# Designing a minibinder for an Acinetobacter IclR-type domain

How can a small helical protein grip a surface on which oily and charged groups lie side by side? The target, an HTH IclR-type domain-containing protein from Acinetobacter, posed this problem with a site that mixed leucine, valine and phenylalanine with serines and lysines. Covering nonpolar groups is generally favorable, but polar groups stripped of water need new partners.

Target sequence: MNPNQKSVSNQVLAVGRTIGVLKFAVNETKPFQVSDVAKSVNDVNSFTVLRYIKTLIELGYIEKTTCFKYQATSLAKELINVSH

Starting binder, 94 residues: DRLIRAVQKMMSSVEDYITGEIDLKQLKKDLKRFKRVVKKIRLSRKEKRLIKAIIRILDKMIDMIEEGTITGMQLLLFHDKLANPLEKIVKLAQ

Backbone model:
Amino acid sequence: MNPNQKSVSNQVLAVGRTIGVLKFAVNETKPFQVSDVAKSVNDVNSFTVLRYIKTLIELGYIEKTTCFKYQATSLAKELINVSH
Amino acid sequence: DRLIRAVQKMMSSVEDYITGEIDLKQLKKDLKRFKRVVKKIRLSRKEKRLIKAIIRILDKMIDMIEEGTITGMQLLLFHDKLANPLEKIVKLAQ
Repeated sequence: MNPNQKSVSNQVLAVGRTIGVLKFAVNETKPFQVSDVAKSVNDVNSFTVLRYIKTLIELGYIEKTTCFKYQATSLAKELINVSH
Repeated sequence: DRLIRAVQKMMSSVEDYITGEIDLKQLKKDLKRFKRVVKKIRLSRKEKRLIKAIIRILDKMIDMIEEGTITGMQLLLFHDKLANPLEKIVKLAQ
């Protein structure tokens, strides 16, 4: 028995998935589609992927193009890349 | 332009359905409205072909929703399919 073994921290899956979407968006060099994110972020529910994108749009980290594609804003790139 | 805005409004309804902000009844109502609006717009031959493609995609998506056969990934793929003809319509306006 390993009494000192660190437990895996409980994580809010929505937070982890949202951060994953943000990281995906910052790494893309051109506008992407919702399905591109769903394939990259292992998510089982289409509603959650688009909901995460819409949340990041409200926060100013993702923006929608005229053609209903998406891209990271400069705010998102600054946030993810600050610690180089 | 009226056509781009009509398609954008229809796409927003699809997104709102996918996220659960509107139900299927409202999505079908929005599609009927979209069909009426585009009938009133004078369209080139290319624009007519693109609008027909959009309507065919939307009708198929709704049929699959009503049959209960659609998956979450299939909904996202329908959303992707709609972006292609919209992109072409936007390019024609430029």

Nothing here was made or assayed: all structures and binding effects were computed. Binder helix 1 lay against the target's Leu50, Lys54 and Phe68, while helix 4 reached Gln33 to Ser35 and Thr66 to Lys69. Each variant was built from and compared with the working design, the best obtained up to that point. All mutations were in the binder.

## 1. Glu15Gln + Met64Arg

These changes increased the binder's predicted affinity and were carried forward. On helix 1, Glu15 had formed a salt bridge with target Lys64. Neutral Gln15 gave that up and traded contact with target Phe68 for Lys54, while still touching Leu50 and hydrogen-bonding to Tyr70. An amide may be cheaper to bury beside a leucine than a carboxylate. Binder position 64, on helix 3, made no lasting contact, although its contribution could not be excluded.

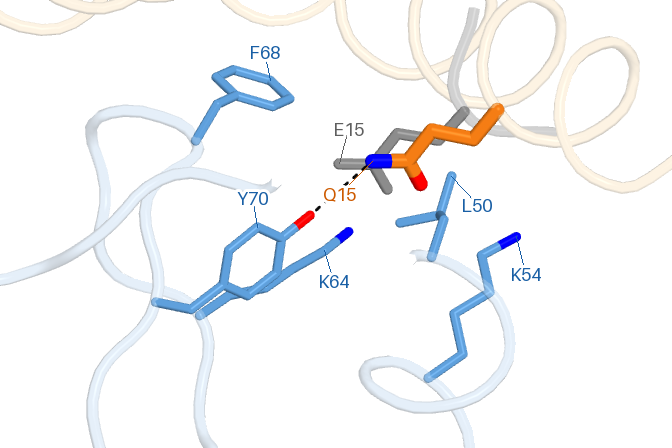
Glu15Gln near target Leu50, Lys54, Lys64, Phe68 and Tyr70, with the old side chain gray, the new one orange and target residues blue. In every panel, a dashed line is a polar contact in that particular model; the text counts only contacts that most of the models share.

## 2. Met11Leu + Leu76Val

This pair was expected to lower affinity and was discarded. Leu11 still rested on target Phe68, and Val76, on helix 4, still met target Val34, Ser35 and Ser46. Only binder His79 lost a contact, with target Val34. The shorter valine may have filled its space less well, but the contacts offered little explanation.

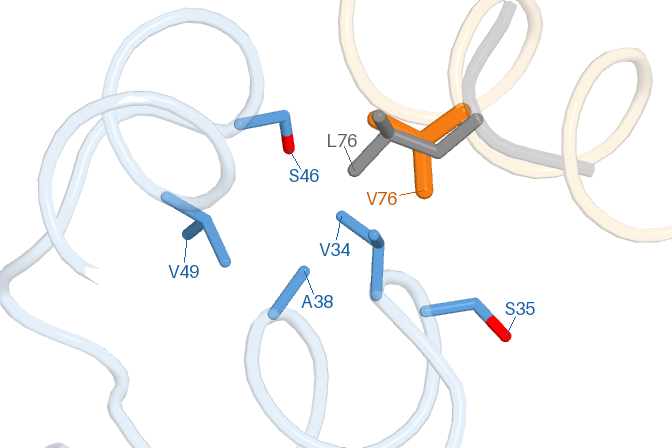
Leu76Val beside target Val34, Ser35, Ala38, Ser46 and Val49.

## 3. Gln15Arg + His79Phe

The predicted verdict was far worse, and no reliable binding arrangement emerged. Gln15 had hydrogen-bonded to target Tyr70, and His79 had leaned on target Val34. Arginine would bring positive charge near the target's Lys54 and Lys64, while phenylalanine would replace a polar ring with a larger, oily one. Either could have been responsible.

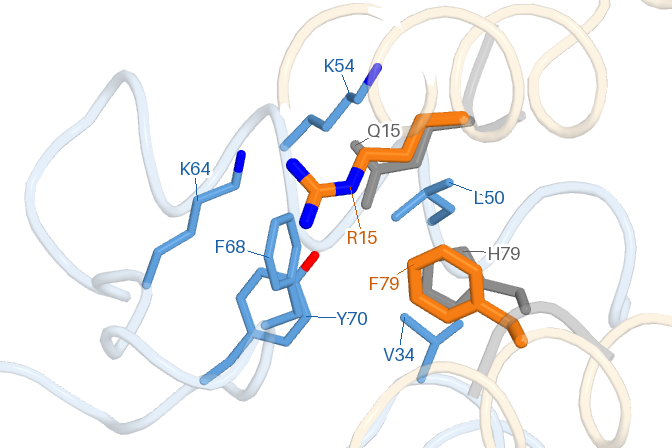
Gln15Arg + His79Phe overlaid on the earlier design's pose, near target Val34, Leu50, Lys54, Lys64, Phe68 and Tyr70.

## 4. Leu76Phe + Leu86Val

With these mutations, the modelled complex was much weaker and its geometry uncertain. Both leucines belonged to helix 4, with Leu76 against target Val34, Ser35 and Ser46, and Leu86 against target Phe68. A rigid ring might have crowded the first site, and valine might have fallen short of the second.

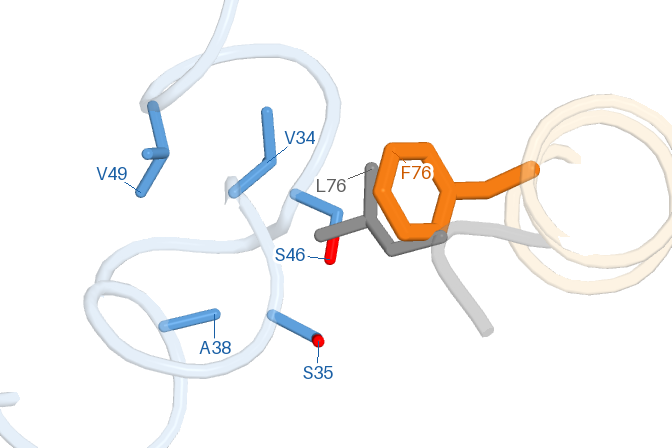
Leu76Phe among target Val34, Ser35, Ala38, Ser46 and Val49.

## 5. Ser12Thr + Thr19Gln

Compared with the working design, this variant was predicted to enhance affinity, and it took over that role. On helix 1, Thr19 had touched target Leu50 and hydrogen-bonded through its backbone to target Arg51. Gln19 kept Leu50 and instead packed against and hydrogen-bonded to target Lys54, a plausible benefit of its longer reach. Thr12 only grazed target Phe68, where serine had made no lasting contact.

Elsewhere, binder Gln8 gained a hydrogen bond to the backbone of target Thr66, and binder Leu76 reached target Val49. Binder Asp16 lost its salt bridge to Lys54.

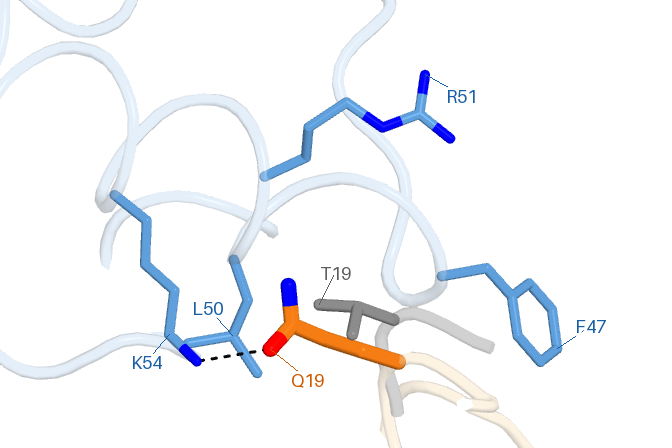
Thr19Gln near target Phe47, Leu50, Arg51 and Lys54.

## 6. Leu24Val + Lys91Glu

Together, these changes sharply decreased the binder's predicted affinity. Neither position, on helices 2 and 4 respectively, held a steady contact with the target before or after. Yet binder Gln8 lost target Thr66 and Phe68, while binder His79 and Leu86 gained contact with Phe68. Altered internal packing or charge may have shifted the helices indirectly.

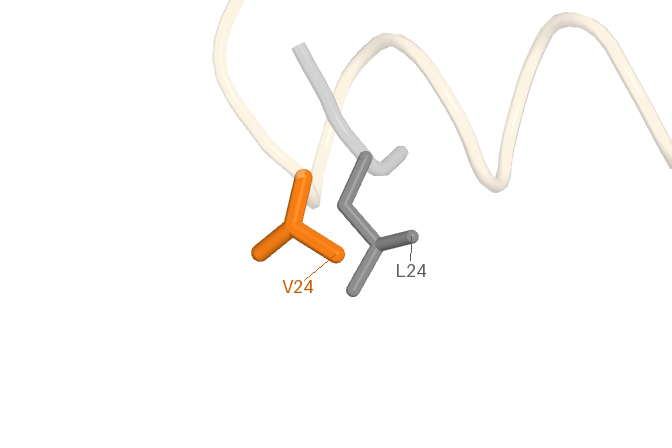
Leu24Val, with no target residue close enough to be drawn.

## 7. Gln19Met + Asp80Tyr

This combination was expected to lower affinity greatly, and the binder could not be placed reliably. On helix 4, Asp80 had hydrogen-bonded to both the side chain and backbone of target Ser35, and through its own backbone to target Gln33. Bulky tyrosine was unlikely to reproduce that compact network. Methionine also removed the amide with which Gln19 had engaged target Lys54.

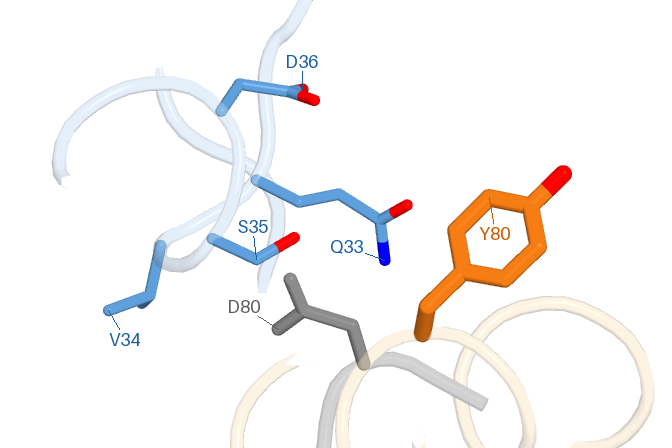
Asp80Tyr overlaid on the earlier design's pose, near target Gln33, Val34, Ser35 and Asp36.

## 8. Met73Thr + Asp80Leu

The prediction here was far worse, with no dependable model of the complex. Met73, on helix 4, had lain against target Ala38 and Lys39, which threonine might struggle to reach. Leucine branches like aspartate, but its side chain cannot accept hydrogen bonds from target Ser35. Shape alone may therefore have been insufficient at binder position 80.

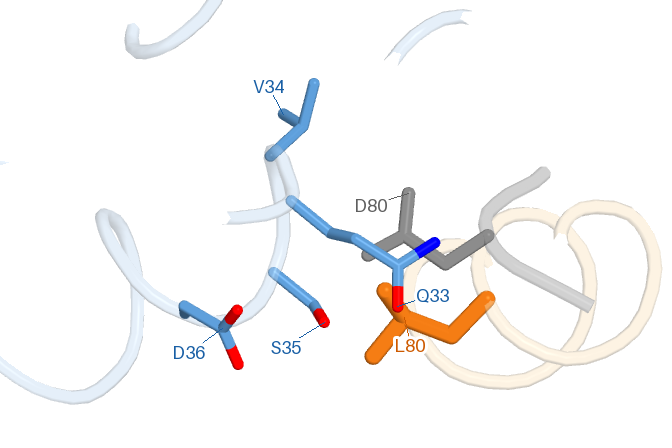
Asp80Leu overlaid on the earlier design's pose, beside target Gln33, Val34, Ser35 and Asp36.

## 9. Gln15Glu + Gln19Thr

When these starting residues were restored, the computed complex was much weaker. Glu15 regained its salt bridge to target Lys64 but lost Phe68. Thr19 exchanged the hydrogen bond to target Lys54 for a backbone bond to Arg51, and binder Asp16 paired with Lys54 again. Meanwhile, the hydrogen bonds from binder Gln8 and Asp80 to the target backbone disappeared.

Extra salt bridges thus did not guarantee a better prediction. Because Thr12 and Arg64 remained, the result supported the value of the glutamines as a pair.

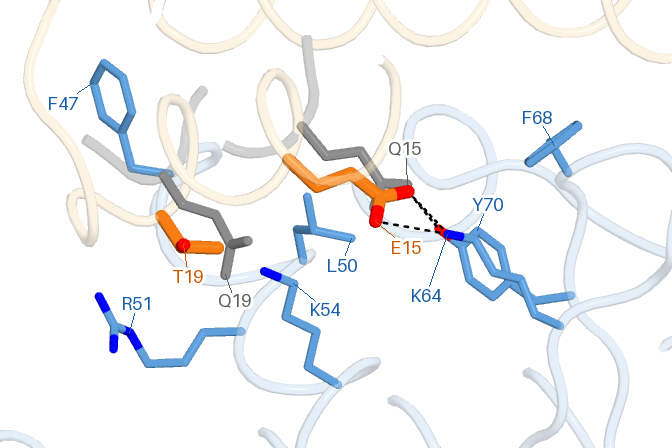
Gln15Glu + Gln19Thr near target Phe47, Leu50, Arg51, Lys54, Lys64, Phe68 and Tyr70.

## 10. Ile4Gln + Leu86Phe

Relative to the working design, this variant was predicted to reduce affinity severely, and its placement was uncertain. Ile4, on helix 1, had only brushed target Thr66, whereas Leu86 had rested on target Cys67. Phenylalanine may have been too large there, although losing the nonpolar isoleucine could also have mattered.

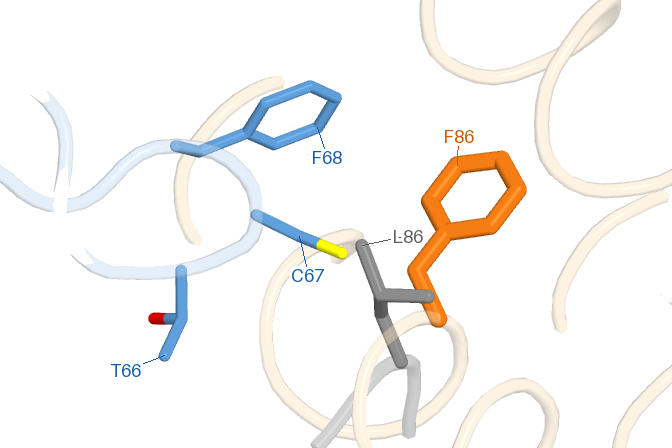
Leu86Phe beside target Thr66, Cys67 and Phe68.

## 11. His79Asp + Val90Ile

These changes greatly decreased the binder's predicted affinity and left no trustworthy arrangement. His79 had lightly touched target Val34 and Phe68, nonpolar neighbors that would offer a carboxylate little compensation for lost water. Val90, late in helix 4, had contacted target Cys67, where even one more carbon might have caused crowding.

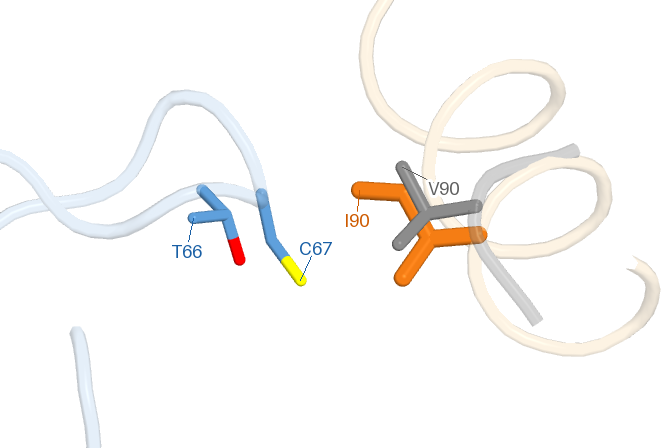
Val90Ile beside target Thr66 and Cys67.

## 12. Lys9Arg + Leu82Met

This pair was expected to raise affinity and entered the working design. Neither position 9 on helix 1 nor position 82 on helix 4 steadily touched the target, before or after. However, binder His79 now packed against target Phe68, and binder Asn84 hydrogen-bonded to target Lys69. A small adjustment of helix 4 could explain this, but neither mutation could be credited alone.

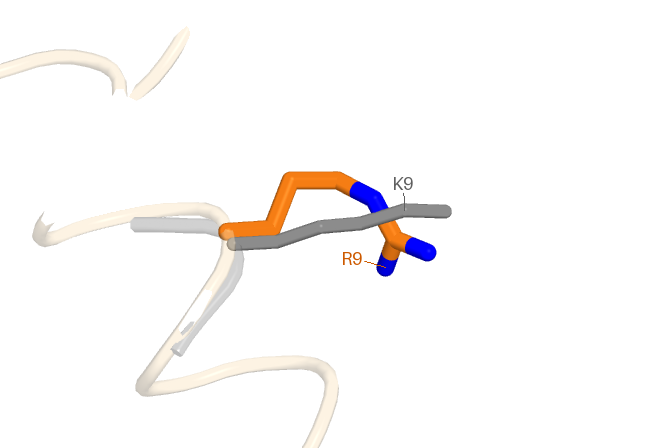
Lys9Arg, with no target residue near enough to be drawn.

## 13. Gln15Met + Val90Asn

The computed outcome was far worse, without a settled binding mode. Methionine could in principle cover target Leu50 and Phe68, but lacked the amide that had bonded Gln15 to target Tyr70. Asparagine made the opposite exchange, putting a polar group where Val90 had met target Cys67. Both plausibly mismatched their surroundings.

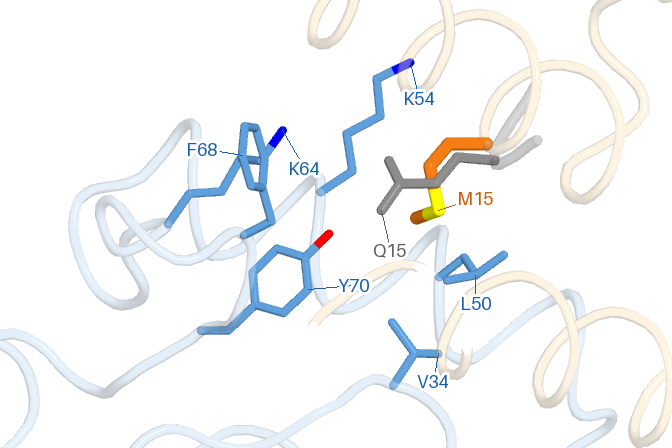
Gln15Met near target Val34, Leu50, Lys54, Lys64, Phe68 and Tyr70.

## 14. Gln19Ile + Met73Ile

With both isoleucines introduced, the predicted complex was weaker. Ile19 touched target Leu50, Arg51 and Lys54 and made a backbone hydrogen bond to Arg51, much as threonine had. It lost the hydrogen bond to Lys54, which binder Gln15 picked up. Ile73 kept target Lys39 but exchanged Ala38 for Ser35. Binder Leu76 also lost target Val49, and binder Asn84 its bond to target Lys69. Short, branched side chains may have seated the helices less well.

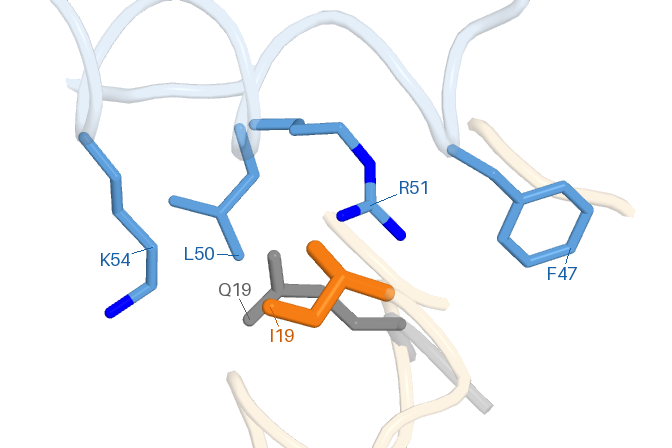
Gln19Ile near target Phe47, Leu50, Arg51 and Lys54.

## 15. Leu76Pro + His79Lys

Against the working design, these mutations were predicted to reduce affinity drastically, and no credible complex emerged. Leu76 had fitted among target Val34, Ser35, Ser46 and Val49. Proline is shorter and lacks the backbone NH that a helix uses for hydrogen bonding, so it probably disturbed helix 4. Lysine also replaced the His79 ring against target Phe68 with a flexible, charged chain.

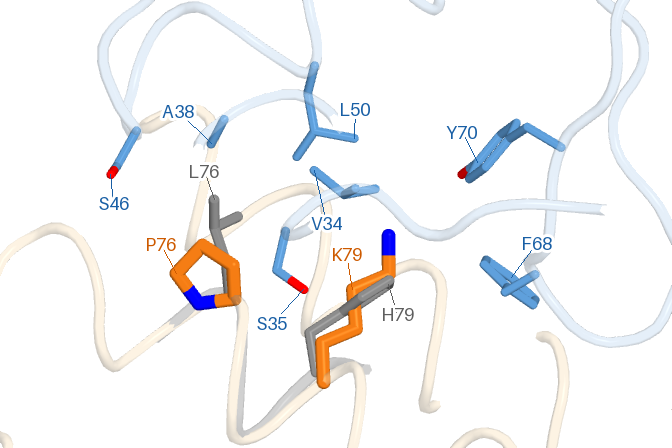
Leu76Pro + His79Lys overlaid on the earlier design's pose, near target Val34, Ser35, Ala38, Ser46, Leu50, Phe68 and Tyr70.

## 16. Leu86Ile + Glu87Lys

These changes markedly decreased the binder's predicted affinity and left its position unresolved. Both original residues had touched target Cys67, and Glu87 had formed a salt bridge with target Lys69. Charge reversal would turn that attraction into repulsion. Isoleucine's different branching could have contributed too, since valine and phenylalanine at binder position 86 had also accompanied large losses.

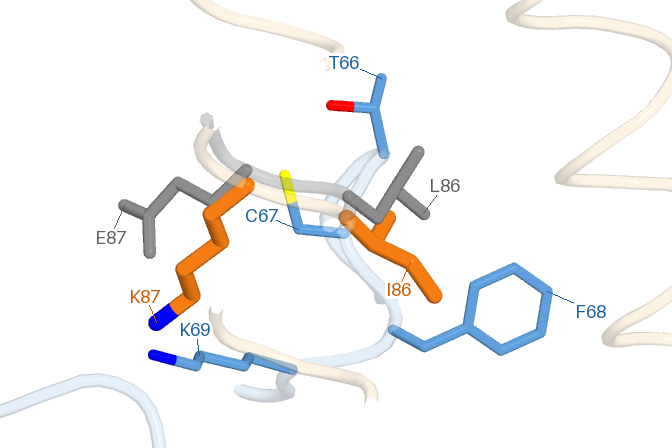
Leu86Ile + Glu87Lys beside target Thr66, Cys67, Phe68 and Lys69.

## 17. Asp16Ile + Asp80Ala

This pair was expected to lower affinity steeply, and no convincing arrangement was found. Asp16, on helix 1, had only skimmed target Lys54, whereas Asp80 had been hydrogen-bonded to target Gln33 and Ser35. Alanine was unlikely to crowd anything. Loss of the carboxylate was therefore the simplest explanation shared with the tyrosine and leucine variants, though each had carried a second mutation.

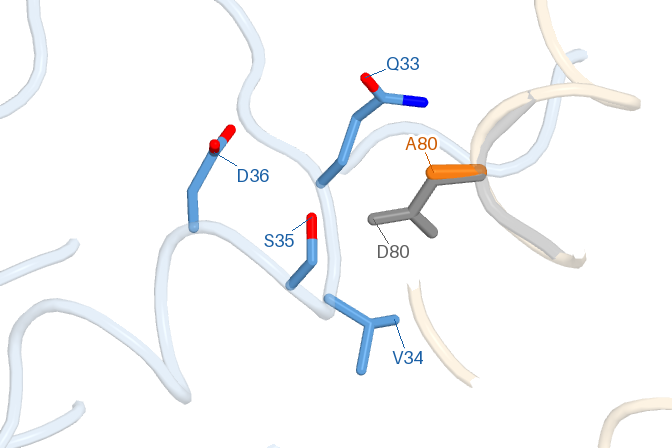
Asp80Ala overlaid on the earlier design's pose, near target Gln33, Val34, Ser35 and Asp36.

## What this target asked of a binder

The best design was variant 12, which carried Lys9Arg + Ser12Thr + Glu15Gln + Thr19Gln + Met64Arg + Leu82Met. It was predicted to bind far better than the starting design, with a confidently modelled interface.

Final binder: DRLIRAVQRMMTSVQDYIQGEIDLKQLKKDLKRFKRVVKKIRLSRKEKRLIKAIIRILDKMIDRIEEGTITGMQLLLFHDKMANPLEKIVKLAQ

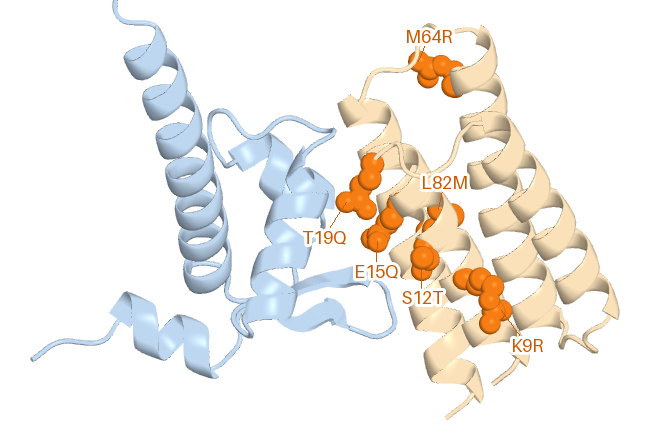
The whole final complex, with the target pale blue, the binder pale orange and side chains that differ from the start as orange spheres.

On binder helix 1, the predictions favored glutamines at 15 and 19, which could cover target Leu50 while hydrogen-bonding to Tyr70 and Lys54, respectively. Binder Gln8 bonded to the backbone of target Thr66 and joined binder Met11 against target Phe68, while binder Ile18 added contact with Leu50.

On helix 4, they favored a small hydrogen-bond acceptor, Asp80, at target Gln33 and Ser35, and Glu87 and Asn84 facing target Lys69. The preferred packing residues were Met73 against target Ala38 and Lys39, Leu76 beside target Val34 and Val49, His79 against target Phe68, and Leu86 and Val90 against target Cys67.

The predictions argued against charged or purely nonpolar replacements for the glutamines at 15 and 19, loss of the carboxylate at 80, positive charge at 87, and proline within helix 4. Resizing or rebranching the packing residues also fared poorly, and even positions away from the interface could matter. Since every variant changed two residues, these preferences remained inferences about individual positions.